Designing a minibinder against a bacterial FMN-binding domain

The site on this bacterial FMN-binding domain-containing protein posed a mixed chemical problem. An exposed tryptophan and aliphatic side chains offered nonpolar surface, but they lay among charges of both signs and loop backbone groups that needed polar partners.

Target sequence: MSLFRIVRATTFLTLLLMGVAPVGRATTVYQEPEDFIREVFGSPAVRSGRLWIDKDLQPEVRRILGHDLSVLRIRYWSQAGRTAWILEEIGKDQPITAGIVINDTKIEQIKVLIFRETRGWEIRYPFFTDQFSGAGLEQNYDLSQHIDGISGATLSVNAMVKLARLALLFHRHSQIRERK

Starting binder, a 66-residue minibinder: DLDELIDFLNDMFPSYDKKGVDPEDLADELTERVANDDDLSDDEEYLARRMIRQRLRRARRRRRRQ

Initially, the binder's first helix lay against target W52 through K55, while its second helix and the following loop met target S70 through R73. All structures and binding effects described here were computed, and none has been checked by experiment.

1. The replacement L5E had a strongly negative predicted effect. Binder L5, in the first helix, had rested against target W52, and the mutant could not be placed reliably on the target. A carboxylate was probably a poor substitute for leucine's fit against the indole ring.

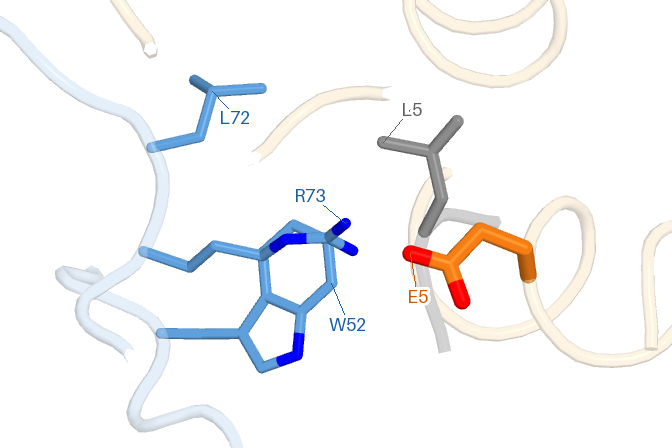
L5E laid onto the earlier pose near target W52, L72 and R73, with the old side chain gray, the new one orange and target residues blue. The close-ups each come from a single predicted structure, whose polar contacts are dashed; the discussion ignores those that don't recur across predictions.

2. With D38N, predicted affinity was far lower. Binder D38, in the loop after the second helix, had no persistent target contact, yet the mutant lacked a dependable binding mode. The contacts did not explain this, although the lost charge may have mattered near the target's arginines.

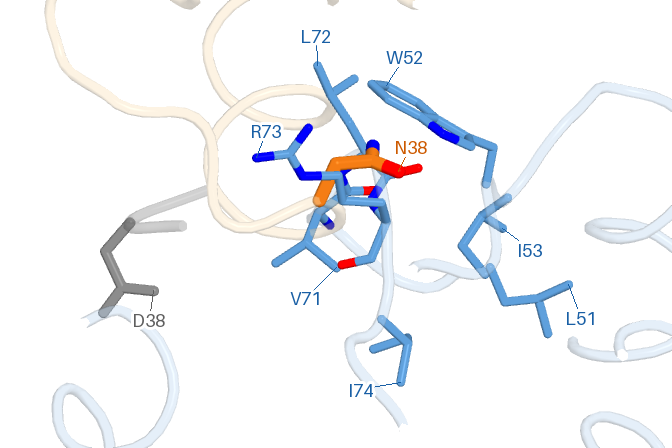
D38N laid onto the earlier pose near target L51 to I53 and V71 to I74.

3. F8L also lowered predicted affinity sharply. Binder F8, in the first helix, had touched target W52, I53, D54 and L72, bridging separate stretches of the site. With leucine, the placement became uncertain, suggesting that this patch needed phenylalanine's size and shape as well as its hydrophobicity.

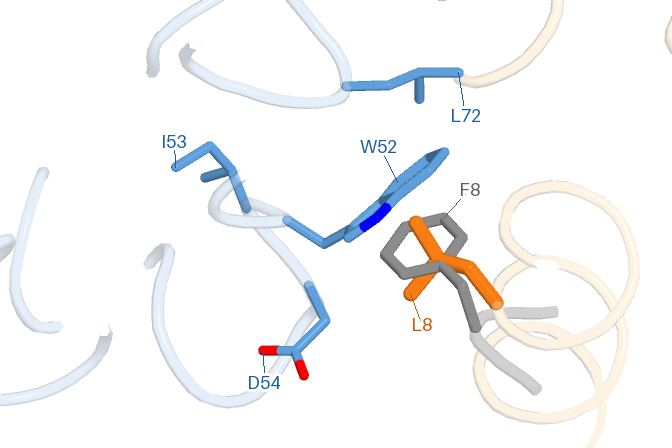
F8L with target W52, I53, D54 and L72.

4. K19D gave higher predicted affinity and became the best design so far. Neither side chain at this first-helix position made lasting contact with the target. A more negative binder may have suited the basic residues of the site, but no direct interaction accounted for the gain.

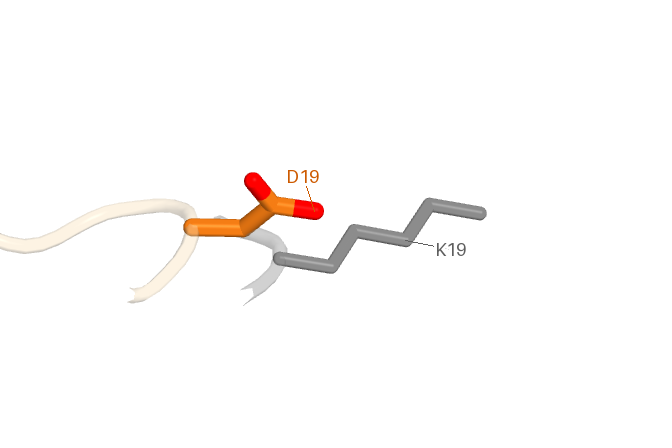
K19D, with no target residue close enough to be drawn.

5. For L5W, R33I and L40Y together, the predicted effect was strongly negative. Binder L5 had touched target W52, and loop residue L40 had touched target L72. Binder R33, in the second helix, had hydrogen-bonded to the backbone of target I53 and V71. Added bulk or the loss of those bonds could have explained why no credible complex emerged, but the replacements could not be judged separately.

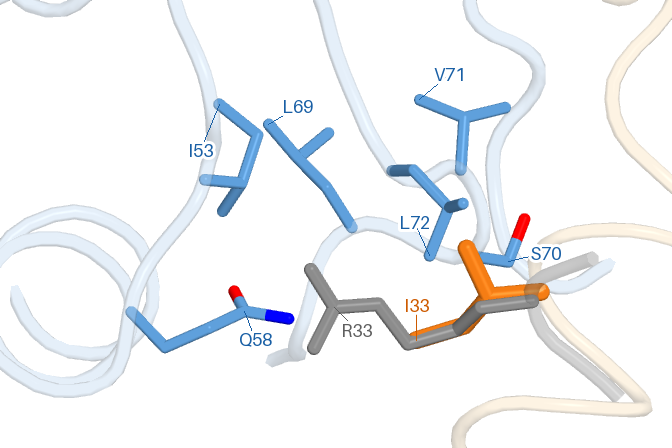
R33I laid onto the earlier pose near target I53, Q58 and L69 to L72.

6. R33A alone left predicted affinity far lower. Alanine still touched target V71 and L72, but gave up the backbone hydrogen bonds and the contact with target S70. The interface shifted: binder D37 gained a salt bridge to target R73, while binder E4 lost its hydrogen bond to target W52. Arginine's reach and its ability to donate hydrogen bonds to backbone carbonyls appeared to be important.

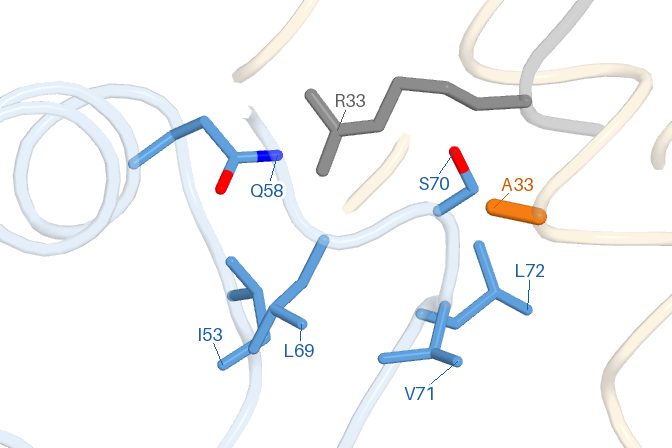
R33A with target I53, Q58 and L69 to L72.

7. The mutant combining E4K, D37E and L40V had lower predicted affinity. Binder K4 still lay against target W52 but lacked glutamate's hydrogen bond. In the binder's loop, the longer E37 kept the bond to the backbone of target L72, but traded the bond to the R73 backbone for a salt bridge with that arginine. The shorter V40 left target L72 and only grazed R73, and binder D39 lost its salt bridge to target R73. The new ion pair apparently did not offset the combined losses.

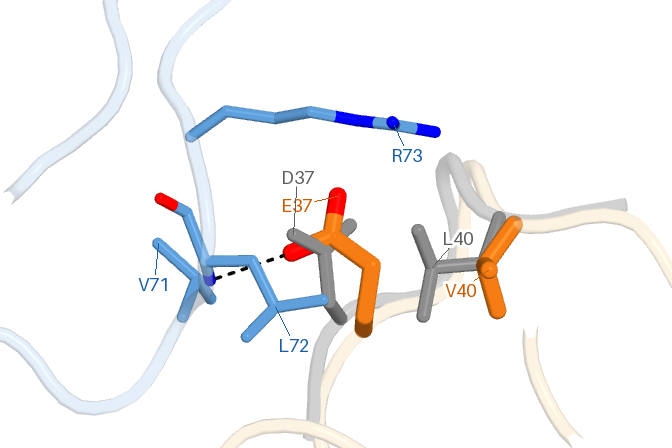
D37E and L40V with target V71, L72 and R73.

8. L5I, F8Y and R33H together reduced predicted affinity greatly, and the binding mode became uncertain. The first two altered side chains lying against target W52, adding an earlier branch point and a hydroxyl group, respectively. Histidine was probably too short to reproduce arginine's bonds to the target backbone. Since shortening R33 had already been costly alone, the result said little about the other replacements.

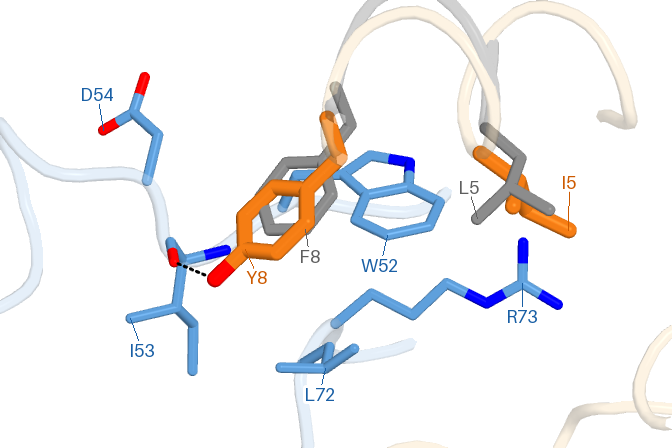
F8Y and L5I with target W52, I53, D54, L72 and R73.

9. V34A had a positive predicted effect and was added to K19D in the best design so far. Like valine, alanine at this second-helix position touched target L72, although binder N36 no longer packed against target S70. Alanine's greater helix propensity or smaller size may have helped, but the contacts alone did not show why.

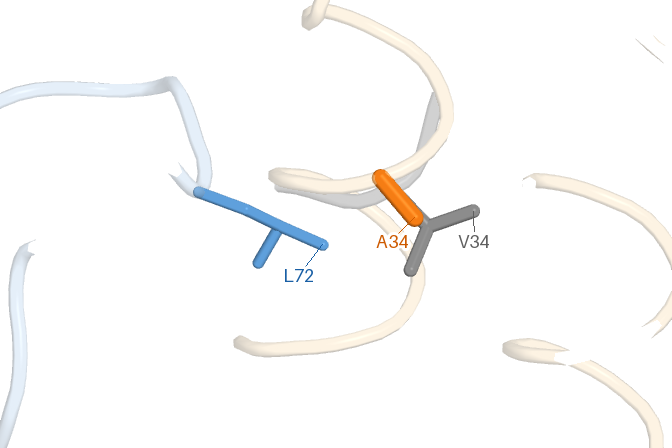
V34A with target L72.

10. With S15A, predicted affinity was essentially unchanged, and serine was retained. Neither residue at this first-helix position engaged the target consistently, so removing the hydroxyl cost no evident interface bond.

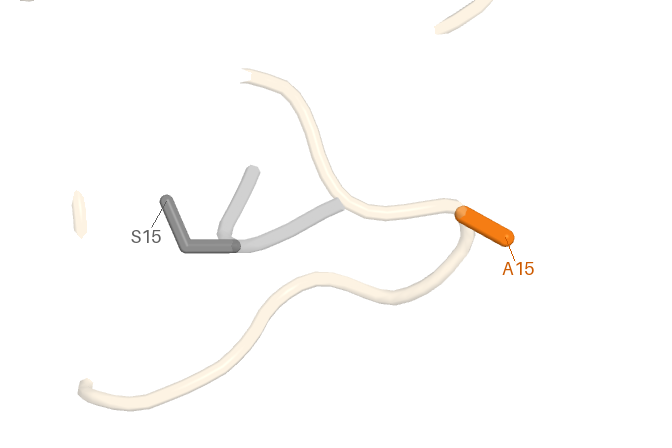
S15A, with the old binder laid onto the new pose and no target residue close enough to be drawn.

11. The predicted effect of D37F was strongly negative. Binder D37 had lain against target V71 and hydrogen-bonded to the backbone of target L72 and R73. Phenylalanine could not accept those bonds, a likely reason why the mutant found no well-defined position despite the nonpolar side chains nearby.

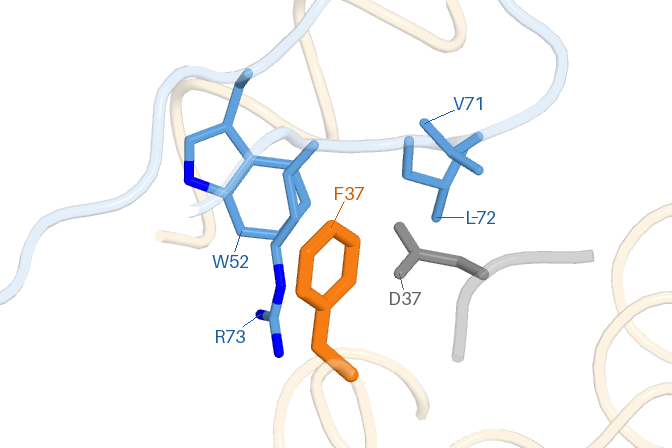
D37F laid onto the earlier pose near target W52, V71, L72 and R73.

12. E4R, D39R and D42N jointly gave much lower predicted affinity. Binder E4 had hydrogen-bonded to target W52, and loop residue D39 had formed salt bridges with target R50 and R73. Binder D42, in the third helix, had no regular partner. No reliable complex was obtained. Placing arginine opposite the target's arginines was a plausible cause, although D39R was not tested alone.

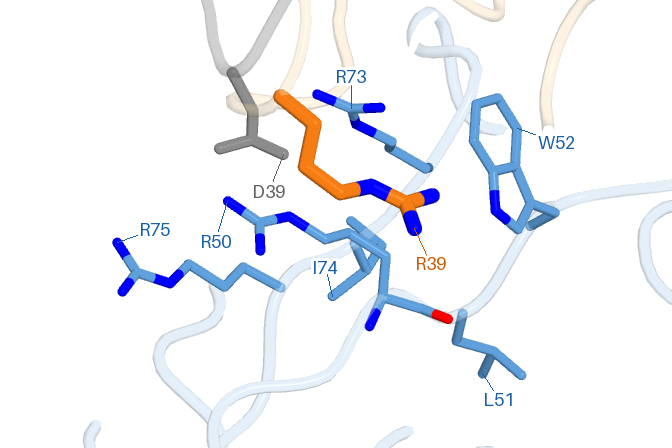
D39R laid onto the earlier pose near target R50 to W52 and R73 to R75.

13. D37M likewise made predicted affinity far lower, leaving the binder's placement unresolved. Methionine was more flexible than phenylalanine, but it too lacked the carboxylate that had engaged the backbone of target L72 and R73. Missing polar bonds therefore seemed a better explanation than aromatic bulk alone.

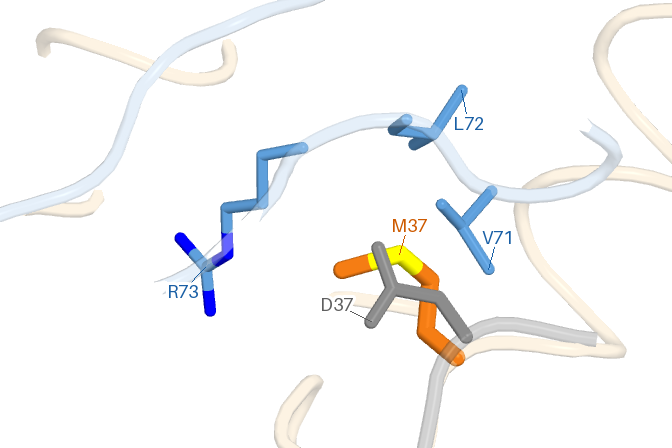
D37M laid onto the earlier pose near target V71, L72 and R73.

14. Predicted affinity was higher with I6V, M12E and M51T, and all were carried forward. Binder E12, in the first helix, preserved methionine's contacts with target D54 and K55 and added a hydrogen bond to the K55 backbone. The backbone of binder D11 also bonded to target K55, while binder E4 lost its bond to target W52. Binder positions 6 and 51 stayed clear of the target. M12E offered the most direct explanation, but its contribution was not isolated.

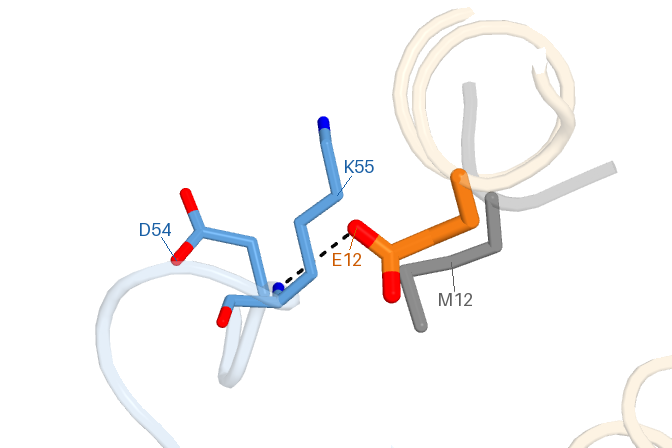
M12E with target D54 and K55.

15. The combination of P14K, E32R and R57A had a positive predicted effect and became the best design so far. Binder positions 14 and 57 had no stable target contacts, and position 32 only brushed target S70 before and after. However, binder S15, Y16 and D19 now lay against target K55, while binder D11 lost its backbone bond to that lysine and E12 its packing against it. Removing proline may have let the first helix settle differently, though no single replacement could be credited.

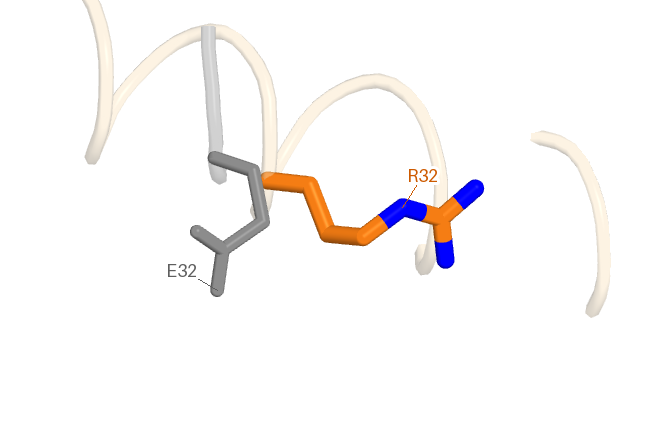
E32R, with no target residue close enough to be drawn.

16. With D1E, L30D and D37N, predicted affinity fell steeply and no trustworthy complex was modeled. Binder D1 had formed a salt bridge with target R73. L30D put a charge in the second helix where leucine had skimmed target L72. D37N kept roughly the same shape but removed the charge facing the backbone of target L72 and R73. Any of these could have contributed.

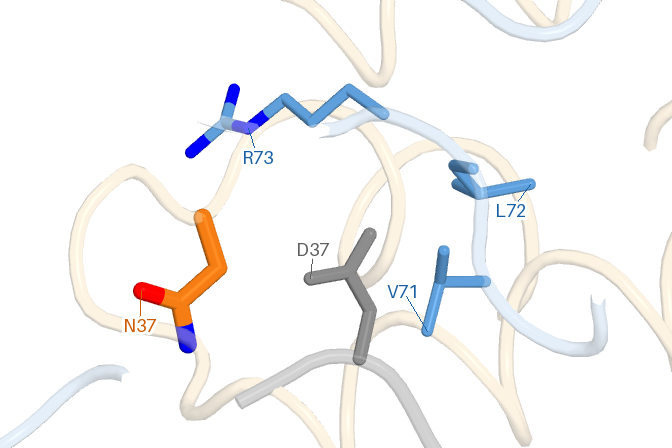
D37N laid onto the earlier pose near target V71, L72 and R73.

The best design overall was mutant 15, carrying I6V, M12E, P14K, K19D, E32R, V34A, M51T and R57A. Its predicted affinity was far higher than that of the starting binder, and its interface was modeled with confidence.

Final sequence: DLDELVDFLNDEFKSYDKDGVDPEDLADELTRRAANDDDLSDDEEYLARRTIRQRLARARRRRRRQ

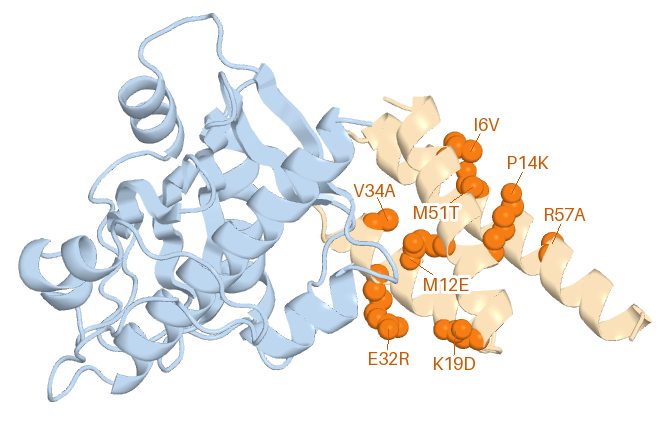
The final complex, with the target pale blue, the binder pale orange and side chains that differ from the start as orange spheres.

The predictions favored a closely fitted nonpolar center surrounded by specific polar partners. Binder L5 and F8 covered target W52, with F8 extending to target L72, where a small residue at binder position 34 also suited. Binder R33 supplied a long hydrogen-bond donor for the backbone of target I53 and V71, and D37 a short acidic acceptor for that of L72 and R73. Acidic binder residues D1, D39 and E44 paired with target R73, and D39 also with R50. At the other edge, binder E12 bonded to the backbone of target K55, and D19 ultimately formed a salt bridge with its side chain. The predictions disfavored a charge at binder position 5, leucine at 8, a shortened side chain at 33, nonpolar residues at 37, and loss of negative charge from the loop spanning 37 to 39.